Tuning a nanobody against a Deinococcus DUF3471 protein

The target is a DUF3471 domain-containing protein from Deinococcus, possibly just one domain of it. The site combines a helical face rich in aromatic side chains, a loop offering backbone hydrogen bonds, and strands that mix tyrosines with acidic residues.

Target sequence: MSTLRLFRTALLSALCAGSALALTPSLTVQQVAQAAQEGDAMFHKNGAYVWGSYLLKTYTEDIRLRVDSPEVDGIALGTPYERLRYASFLASFQDMALTPAQSVQLAGTLKNKLTFLVYTHSPRGVGEEEEQWQQAYHSGDVKPSANREHSYLDAYKAATLTVGGRTLQAQPQIDGPYRDQFTLPTGGADFRFLGVVQYTFDLTGLPAKGTATLRFSDSEGNRFSQTARLDQLK

Starting nanobody, 118 residues: QVQLVESGGGLVQAGGSLRLSCAASGFILGSAIMAWFRRAPGKEREFVAAITGNGDNTFYTDSVKGRFTISRDHAKNTVSLQMNSLRPEDTAVYYCATVGALTGAIYWGQGTRVTVSA

Here is the predicted structure of the unmutated complex.
Amino acid sequence: MSTLRLFRTALLSALCAGSALALTPSLTVQQVAQAAQEGDAMFHKNGAYVWGSYLLKTYTEDIRLRVDSPEVDGIALGTPYERLRYASFLASFQDMALTPAQSVQLAGTLKNKLTFLVYTHSPRGVGEEEEQWQQAYHSGDVKPSANREHSYLDAYKAATLTVGGRTLQAQPQIDGPYRDQFTLPTGGADFRFLGVVQYTFDLTGLPAKGTATLRFSDSEGNRFSQTARLDQLK
Amino acid sequence: QVQLVESGGGLVQAGGSLRLSCAASGFILGSAIMAWFRRAPGKEREFVAAITGNGDNTFYTDSVKGRFTISRDHAKNTVSLQMNSLRPEDTAVYYCATVGALTGAIYWGQGTRVTVSA
């Protein structure tokens, strides 16, 4: 009776049957376009980047220094899909929305990579932090960066990722330190270092499903274990 | 909360220069990108310039290329816009903006007025 109804039913069935919520290490052209479109829409329609399930852990919506909180403020997951979506969001913020060709080229650089972004703040004020790390630098326990201001970020070491029965290792990629001022409850001002520690793992030849577990330590040796459900993320 | 405070606006003659500054503060950091936007009288806000959080890349709208320079001082968590060879059409309220790296939110300053007289 209606070829349109038959076509709609077949199309919807094909999309549902072919749509799995799972990590895609190598994006199809359709997935590249979808991620780029979503990022652009977040800028134009939401006025914010919406992490969704890629934000694995936060400690508070009220971003105030807490004496009893860990150095780590949050942990996010960057899949190829999410990193492309984010890049598209930033490109639109810059009034330079990604072209299809630029999106495909960027997707090529993200292929098979899984990135954990660890958002951090120094455990002490900027002045106290410098004194804290001078002994570690002198003793050789920590190597000061040649190209960054010396900070707690210099103490970050390799992380491990356990996935598919294998354990991978990655060195930290440091973005920071930055200084920020906040007002203490007592009415004074304080300054902290801030930074983002990225761990990128190459999943080439590994299953893009199941649970991945990140393990790392902060600058003071506190251990963190964070899981990601790869079968519930794109 | 992240707060952005612009400074350095004012009145300047055509051909002159101004340097705008933006100080960012807040507990969630890693500004993924910092930018300047402007709103001219009767117009919509438009992008001017941006710099990535690590400072590696800068971007400019076509009308300001070669005249404006964005830079970042990581130690003070500030971003600056050096505006040279100013023209009357650069007259606008200039806004600092950033994307909060963890929150994903776009934060806006209150703006600083720049007036370029003929």
């Amino acid at each position: 009776m209606s070829t349109l109804r038959l076509f709609r039913t077949a199309l919807l069935s094909a999309l549902c049957a072919g749509s799995a919520l799972a990590l895609t290490p190598s994006l199809t052209v359709q997935q590249v376009a979808q991620a780029a479109q979503e990022g652009d829409a977040m800028f134009h329609k939401n006025g914010a980047y919406v992490w969704g399930s890629y934000l694995l852990k936060t400690y508070t919506e009220d971003i105030r220094l807490r004496v009893d909180s860990p150095e780590v403020d949050g942990i996010a997951l960057g899949t190829p899909y999410e990193r492309l979506r984010y890049a598209s969001f930033l490109a639109s913020f810059q009034d330079m929305a990604l072209t299809p060709a630029q999106s495909v080229q960027l997707a090529g650089t993200l292929k098979n990579k899984l990135t954990f972004l660890v958002y951090t703040h120094s455990p002490r004020g900027v002045g106290e932090e410098e004194e804290q790390w001078q002994q570690a630098y002198h003793s050789g326990d920590v190597k000061p960066s040649a190209n960054r201001e010396h900070s707690y970020l210099d103490a970050y070491k390799a992380a491990t990722l356990t996935v598919g029965g294998r354990t991978l290792q990655a060195q930290p990629q440091i973005d920071g330190p930055y200084r920020d001022q906040f007002t203490l409850p007592t009415g004074g001002a304080d300054f902290r270092f801030l930074g983002v520690v990225q761990y990128t793992f190459d999943l080439t030849g590994l299953p893009a499903k199941g649970t991945a577990t990140l393990r790392f330590s902060d600058s003071e040796g506190n251990r963190f274990s964070q899981t990601a459900r790869l079968d519930q993320l794109k | 909360q992240v707060q952005l405070v612009e400074s350095g606006g004012g009145l300047v003659q055509a051909g002159g220069s101004l340097r705008l500054s933006c100080a960012a503060s807040g507990f969630i950091l890693g500004s993924a990108i910092m930018a300047w936007f402007r709103r001219a009288p009767g117009k919509e806000r438009e992008f001017v310039a941006a710099i990535t959080g690590n400072g590696d890349n800068t971007f400019y709208t076509d009308s300001v290329k070669g005249r404006f320079t964005i830079s970042r001082d990581h130690a003070k968590n500030t971003v600056s816009l050096q505006m040279n060879s100013l023209r009357p059409e650069d007259t606008a309220v200039y806004y600092c903006a950033t994307v909060g790296a963890l929150t994903g939110a776009i934060y806006w300053g209150q703006g600083t007025r720049v007036t370029v007289s003929a």

Numbering runs sequentially along each chain and follows no antibody scheme. Every structure and binding outcome here is computed, and nothing has been measured.

At the start, the binder's I33, A35, F37, A97, V99 and I106 gather around the target's F93. CDR3 also reaches target Y49, W51 and Y119, CDR1 lies by target I63 and D180, and F59 in CDR2 rests against target Q94 and M96. This design is our first lead, and each mutant is built on whichever lead is current.

1. What I33F/A101W/T103D does, basically, is reduce predicted binding. In CDR1, F33 meets target F93 and Q94 just as isoleucine does. In CDR3, W101 spreads from target Y119 onto Y178, L194, G195 and V196, but gives up alanine's backbone hydrogen bond to Y119, while position 103 stays marginal. The extra packing may not repay the lost bond, though any of the swaps could be responsible.

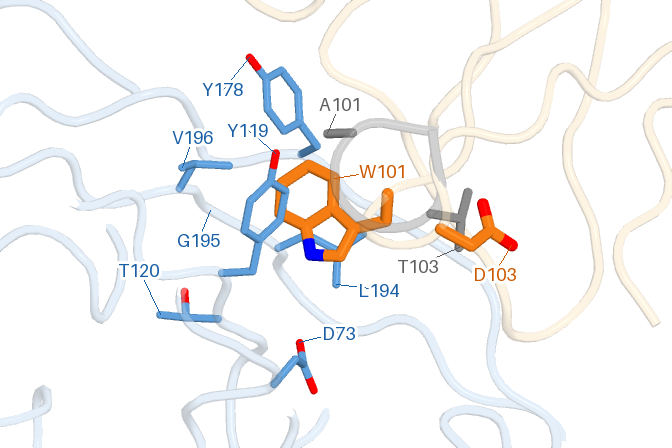
A101W and T103D beside target Y119, Y178 and L194, with old side chains gray, new ones orange and target residues blue. Dashes in these pictures mark polar contacts in a single prediction; the discussion ignores those that don't recur across predictions.

2. Against the current lead, G26N/F27W/I106N is predicted to make a far poorer binder. It cannot be placed reliably on the target, so we have only the old contacts to read. G26 and F27 in CDR1 hydrogen-bond through their backbones to target D180, and I106 in CDR3 nestles among target F43, G47, F89 and F93. A polar amide in that greasy patch is my main suspect.

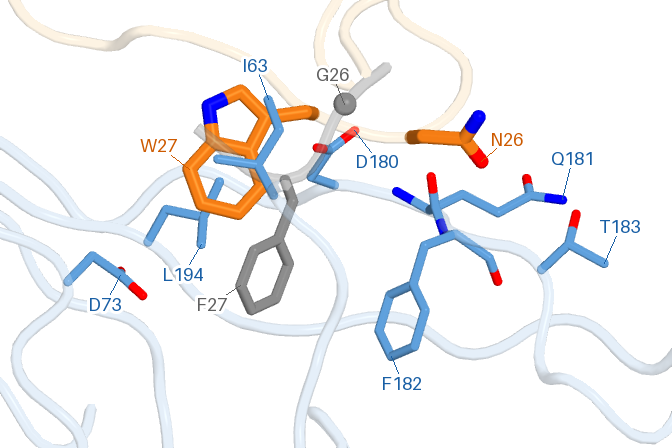
F27W and G26N, laid onto the earlier design's pose, near target I63, D180 and Q181.

3. According to the structural model, A101T/G104V sharply decreases binding. No dependable pose emerges. In the lead, both CDR3 residues use their main chains, A101 bonding to target Y119 and G104 to the backbone of target Y49. Such close approaches may leave little room for beta-branched side chains.

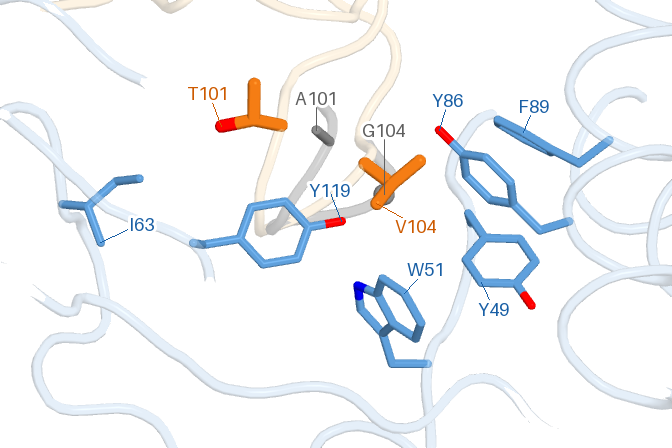
G104V and A101T with target Y49, W51 and Y119.

4. Here is the binder carrying A97E/G104R/I106V, which is predicted to fall far short of the current lead. Its position on the target is unresolved. These CDR3 swaps put a charge where A97 touches target F93, enlarge the glycine beside target Y49, and trim I106. Burying glutamate against a phenyl ring would be costly, but I cannot separate the effects.

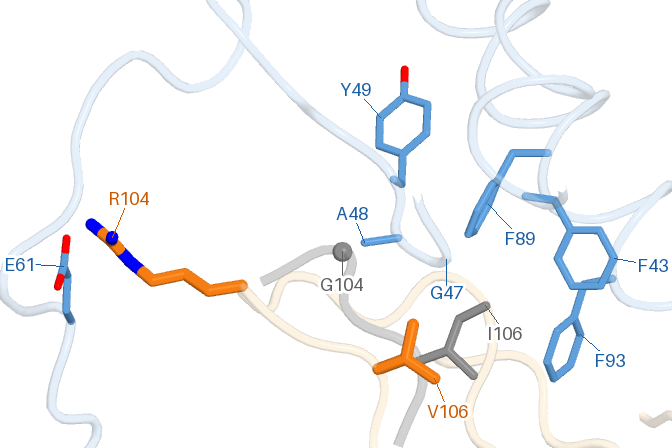
I106V and G104R, placed on the earlier design's pose, by target F43, Y49 and F93.

5. Following F27R/I28V, the binder is expected to hold the target about as tightly as the current lead. R27 keeps the backbone bond to target D180, adds a salt bridge to D73 and leans on L194. V28 loses isoleucine's packing against target I63. Gain and loss may cancel, and the starting design stays.

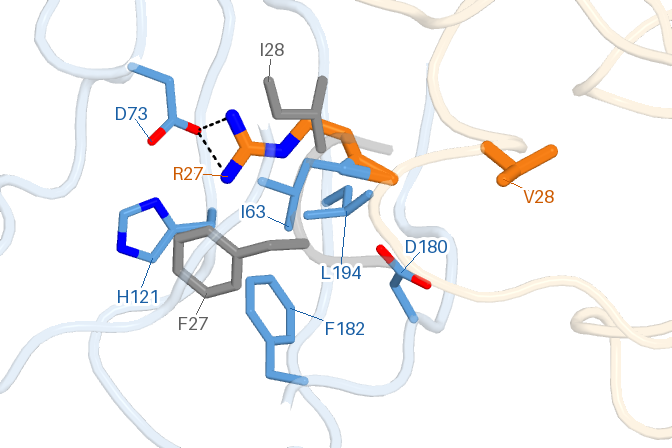
F27R and I28V near target I63, D73 and D180, with the old binder laid onto the new pose.

6. The predicted outcome of F27E/I28T/L29G is a gain in binding. The backbone bond to target D180 passes from binder position 27 to T28, while the packing of I28 on target I63 and of L29 on target L194 disappears. E27 and G29 only graze the surface, so the contacts do not explain the gain. Perhaps a less bulky, more flexible CDR1 settles more easily. All three swaps go forward in the new lead.

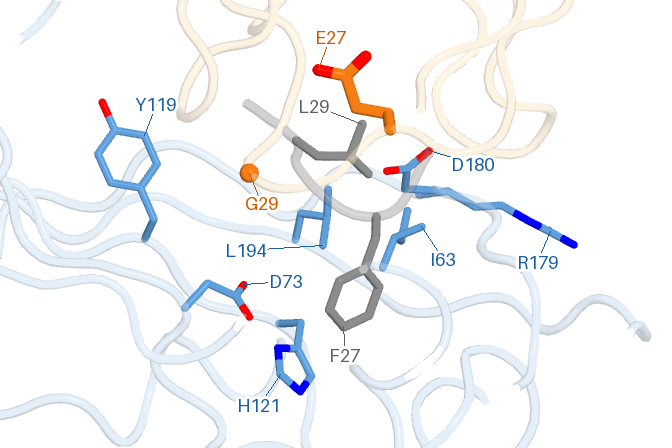
F27E and L29G with target I63, D180 and L194.

7. What I33H/G104R does in the model is weaken binding. H33 stays on target F93 and trades Q94 for L90. R104 retains the backbone bond to target Y49, lies against Y49, W51 and Y86, hydrogen-bonds to Y119 and forms a salt bridge with E82, but also approaches the positive R83. The pose shifts, making some new contacts while binder G26, H74 and V99 lose theirs with target Q181, Y178 and L90, respectively. Repulsion and displacement may outweigh everything the arginine adds.

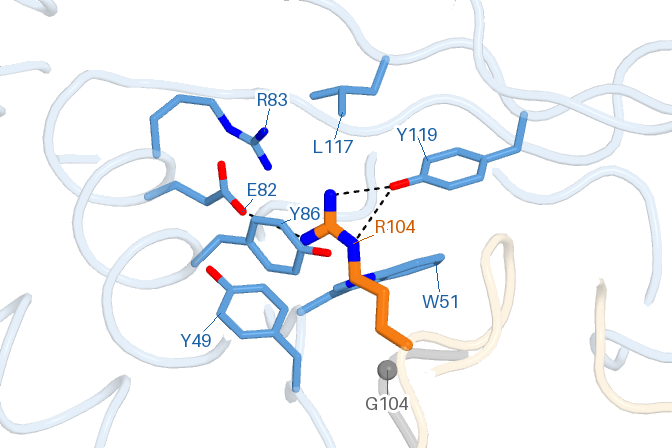
G104R among target Y49, W51, E82, R83 and Y119.

8. Compared with the current lead, T28I/I106D is predicted to leave a much poorer binder, with no trustworthy pose. The first swap restores the original residue where T28 bonds to target D180. The second puts a carboxylate where I106 packs among the target's phenylalanines and shares a backbone bond with G47. Since the starting design docks with I28, the cost of stripping water from aspartate seems the likelier cause.

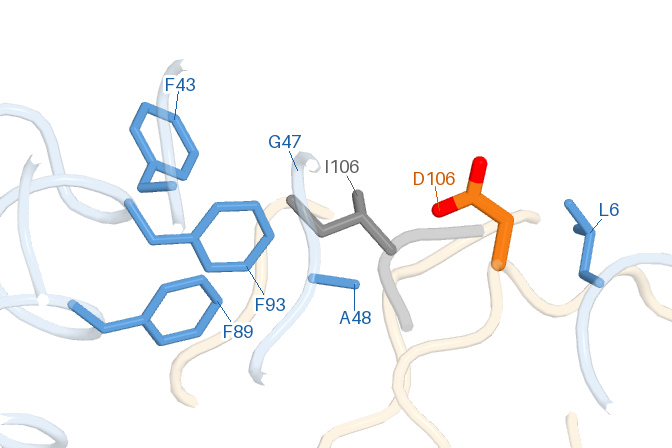
I106D with target F43, G47, F89 and F93.

9. According to the model, G53R/G104S greatly decreases binding. In CDR2, G53 only brushes target Y178, whereas R53 packs against it and pairs with D175. S104 keeps the bond to target Y49 and adds one to W51. Elsewhere, binder G26 loses its backbone bond to target Q181, and framework H74 leaves target Y178. The local contacts look attractive and hardly account for so large a drop; one or both glycines may permit a loop shape that larger residues strain.

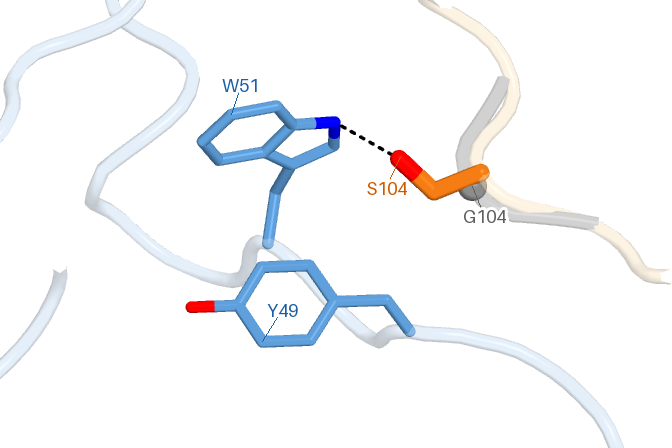
G104S beside target Y49 and W51.

10. Here is the binder carrying A32G/F59H, which outperforms the current lead in predicted binding. H59 preserves phenylalanine's packing on target Q94 and M96 and adds a hydrogen bond to the Q94 backbone, something a phenyl ring cannot offer. Position 32 in CDR1 makes little contact either way. Nearby, binder A50 gains target Q94 and binder N54 gains target G176, while I33 moves from target Q94 to L90, which V99 releases. The histidine is an appealing explanation, though the glycine may help too. Both swaps enter the lead.

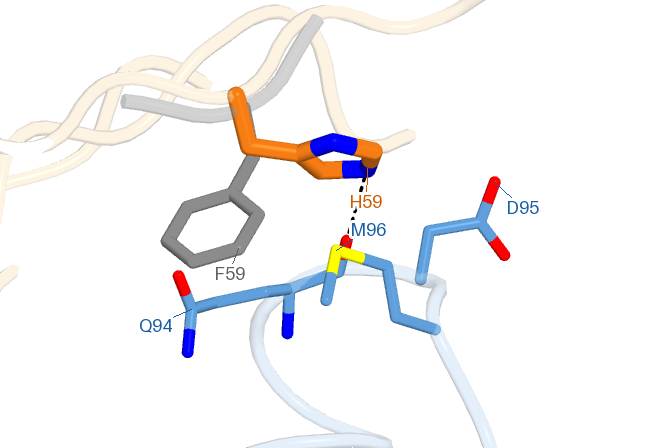
F59H against target Q94, D95 and M96.

11. Following V99D/A105V, the binder is expected to bind much less tightly. V99 in CDR3 sits against target F89 and F93, and aspartate largely forfeits that packing. Position 105 only skims target G47 and A48 with either side chain. Binder A50 and N54 lose contacts too, but I suspect mainly the charge facing a hydrophobic helix.

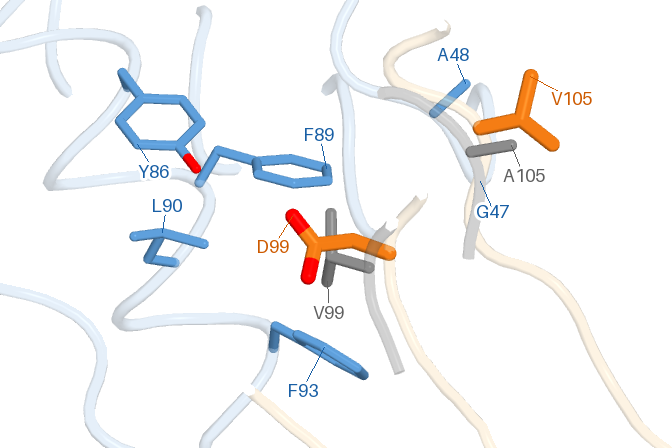
V99D and A105V with target G47, A48, F89 and F93.

12. The computed outcome of E27F/H59F is a large loss of binding. Both swaps restore starting residues. E27 by now rests on target I63, and F27 extends that contact to R66 and L194. F59 keeps its packing but lacks the bond to the target's Q94 backbone. CDR2 also loses A50's contact with target Q94, along with N54's packing on target G176 and backbone bond to Y178. Evidently E27, H59 or both matter in this background.

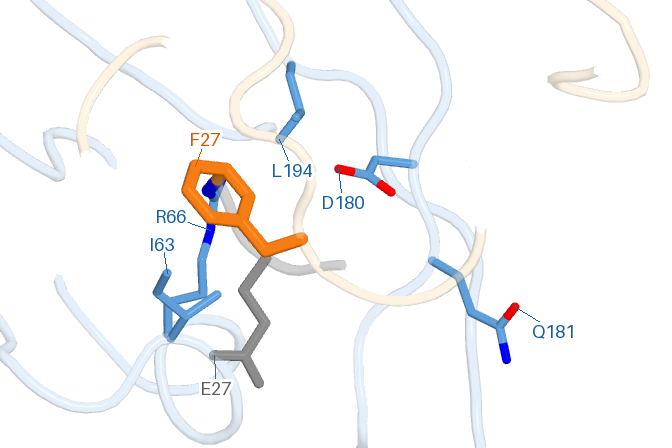
E27F near target I63, R66 and L194.

13. What G104I/I106Q does, basically, is cut predicted binding severely. The model finds no convincing placement. In the lead, these residues fasten CDR3 to the backbone of target Y49 and G47. Branching at 104 and a polar group in the aromatic patch around 106 could each disturb that arrangement, consistent with earlier mutants.

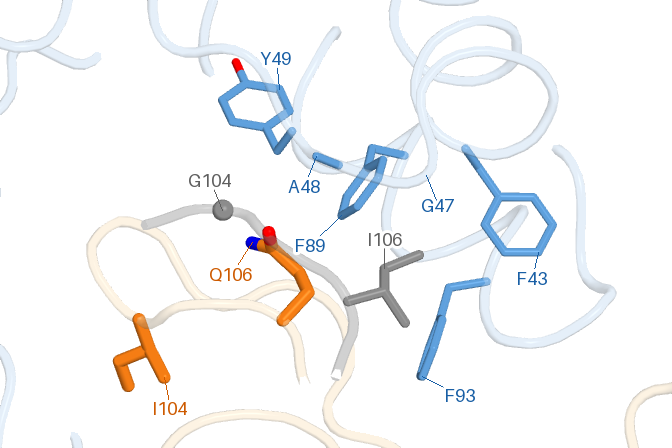
I106Q and G104I, overlaid on the earlier design's pose, with target F43, Y49 and F93.

14. Against the current lead, G26N/H59L is predicted to give a poorer binder. G26 now scarcely reaches target D180 and Q181, and N26 makes backbone bonds to both. L59 still covers target Q94 and M96 but cannot supply histidine's hydrogen bond, and the same A50 and N54 contacts vanish as in mutant 12. That repetition suggests H59 helps seat CDR2, although it is never changed alone.

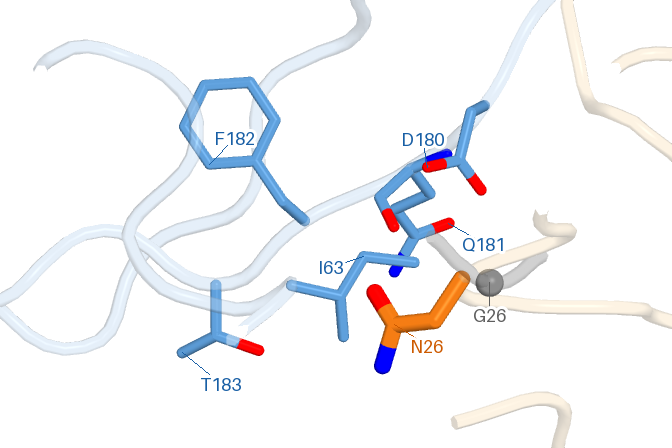
G26N beside target D180 and Q181.

15. According to the structural model, G53Y/L102Q decreases binding by a wide margin. Unlike glycine, Y53 packs against target Y178 and bonds to the R179 backbone. In CDR3, Q102 keeps the backbone bond to target W51 and the contact with Y119, but loses leucine's packing on D73 and G74. Binder A50 and N54 again lose contacts, although I33 and V99 gain some. A poorer fit at 102, a disturbed CDR2 or both could be responsible.

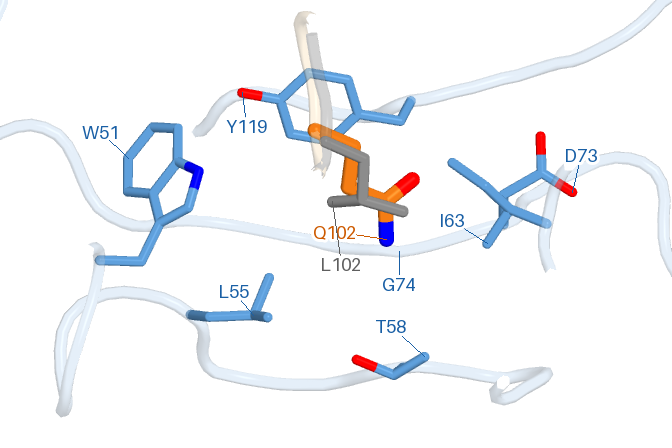
L102Q among target W51, D73, G74 and Y119.

The best design overall is mutant 10, which carries F27E/I28T/L29G/A32G/F59H. It is predicted to bind far better than the start, and its interface is modelled with confidence.

Final sequence: QVQLVESGGGLVQAGGSLRLSCAASGETGGSGIMAWFRRAPGKEREFVAAITGNGDNTHYTDSVKGRFTISRDHAKNTVSLQMNSLRPEDTAVYYCATVGALTGAIYWGQGTRVTVSA

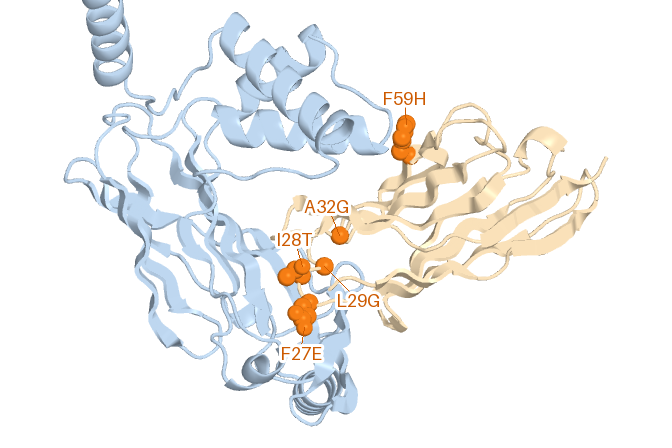
The whole final complex, with the target pale blue, the binder pale orange and side chains that differ from the start as orange spheres.

The predictions favor a hydrophobic cradle for target F93 and its neighbors, built from binder I33, A35, F37, A97, V99 and I106. Along CDR3 they favor a small A101 against target Y119, leucine at 102 and glycine at 104, with backbone bonds to target G47, Y49 and W51. Around that core they prefer a lighter, more polar CDR1, a histidine at 59 that both packs and hydrogen-bonds at target Q94, and a CDR2 that keeps G53 and holds N54 against target G176 and Y178.

They disfavor charged or polar side chains at binder 97, 99 and 106, and added bulk at 53, 101 and 104. Because the swaps always come in groups, these preferences remain inferences. The recurring lesson is to check the whole interface, since a side chain that gains contacts often comes with losses elsewhere and weaker predicted binding.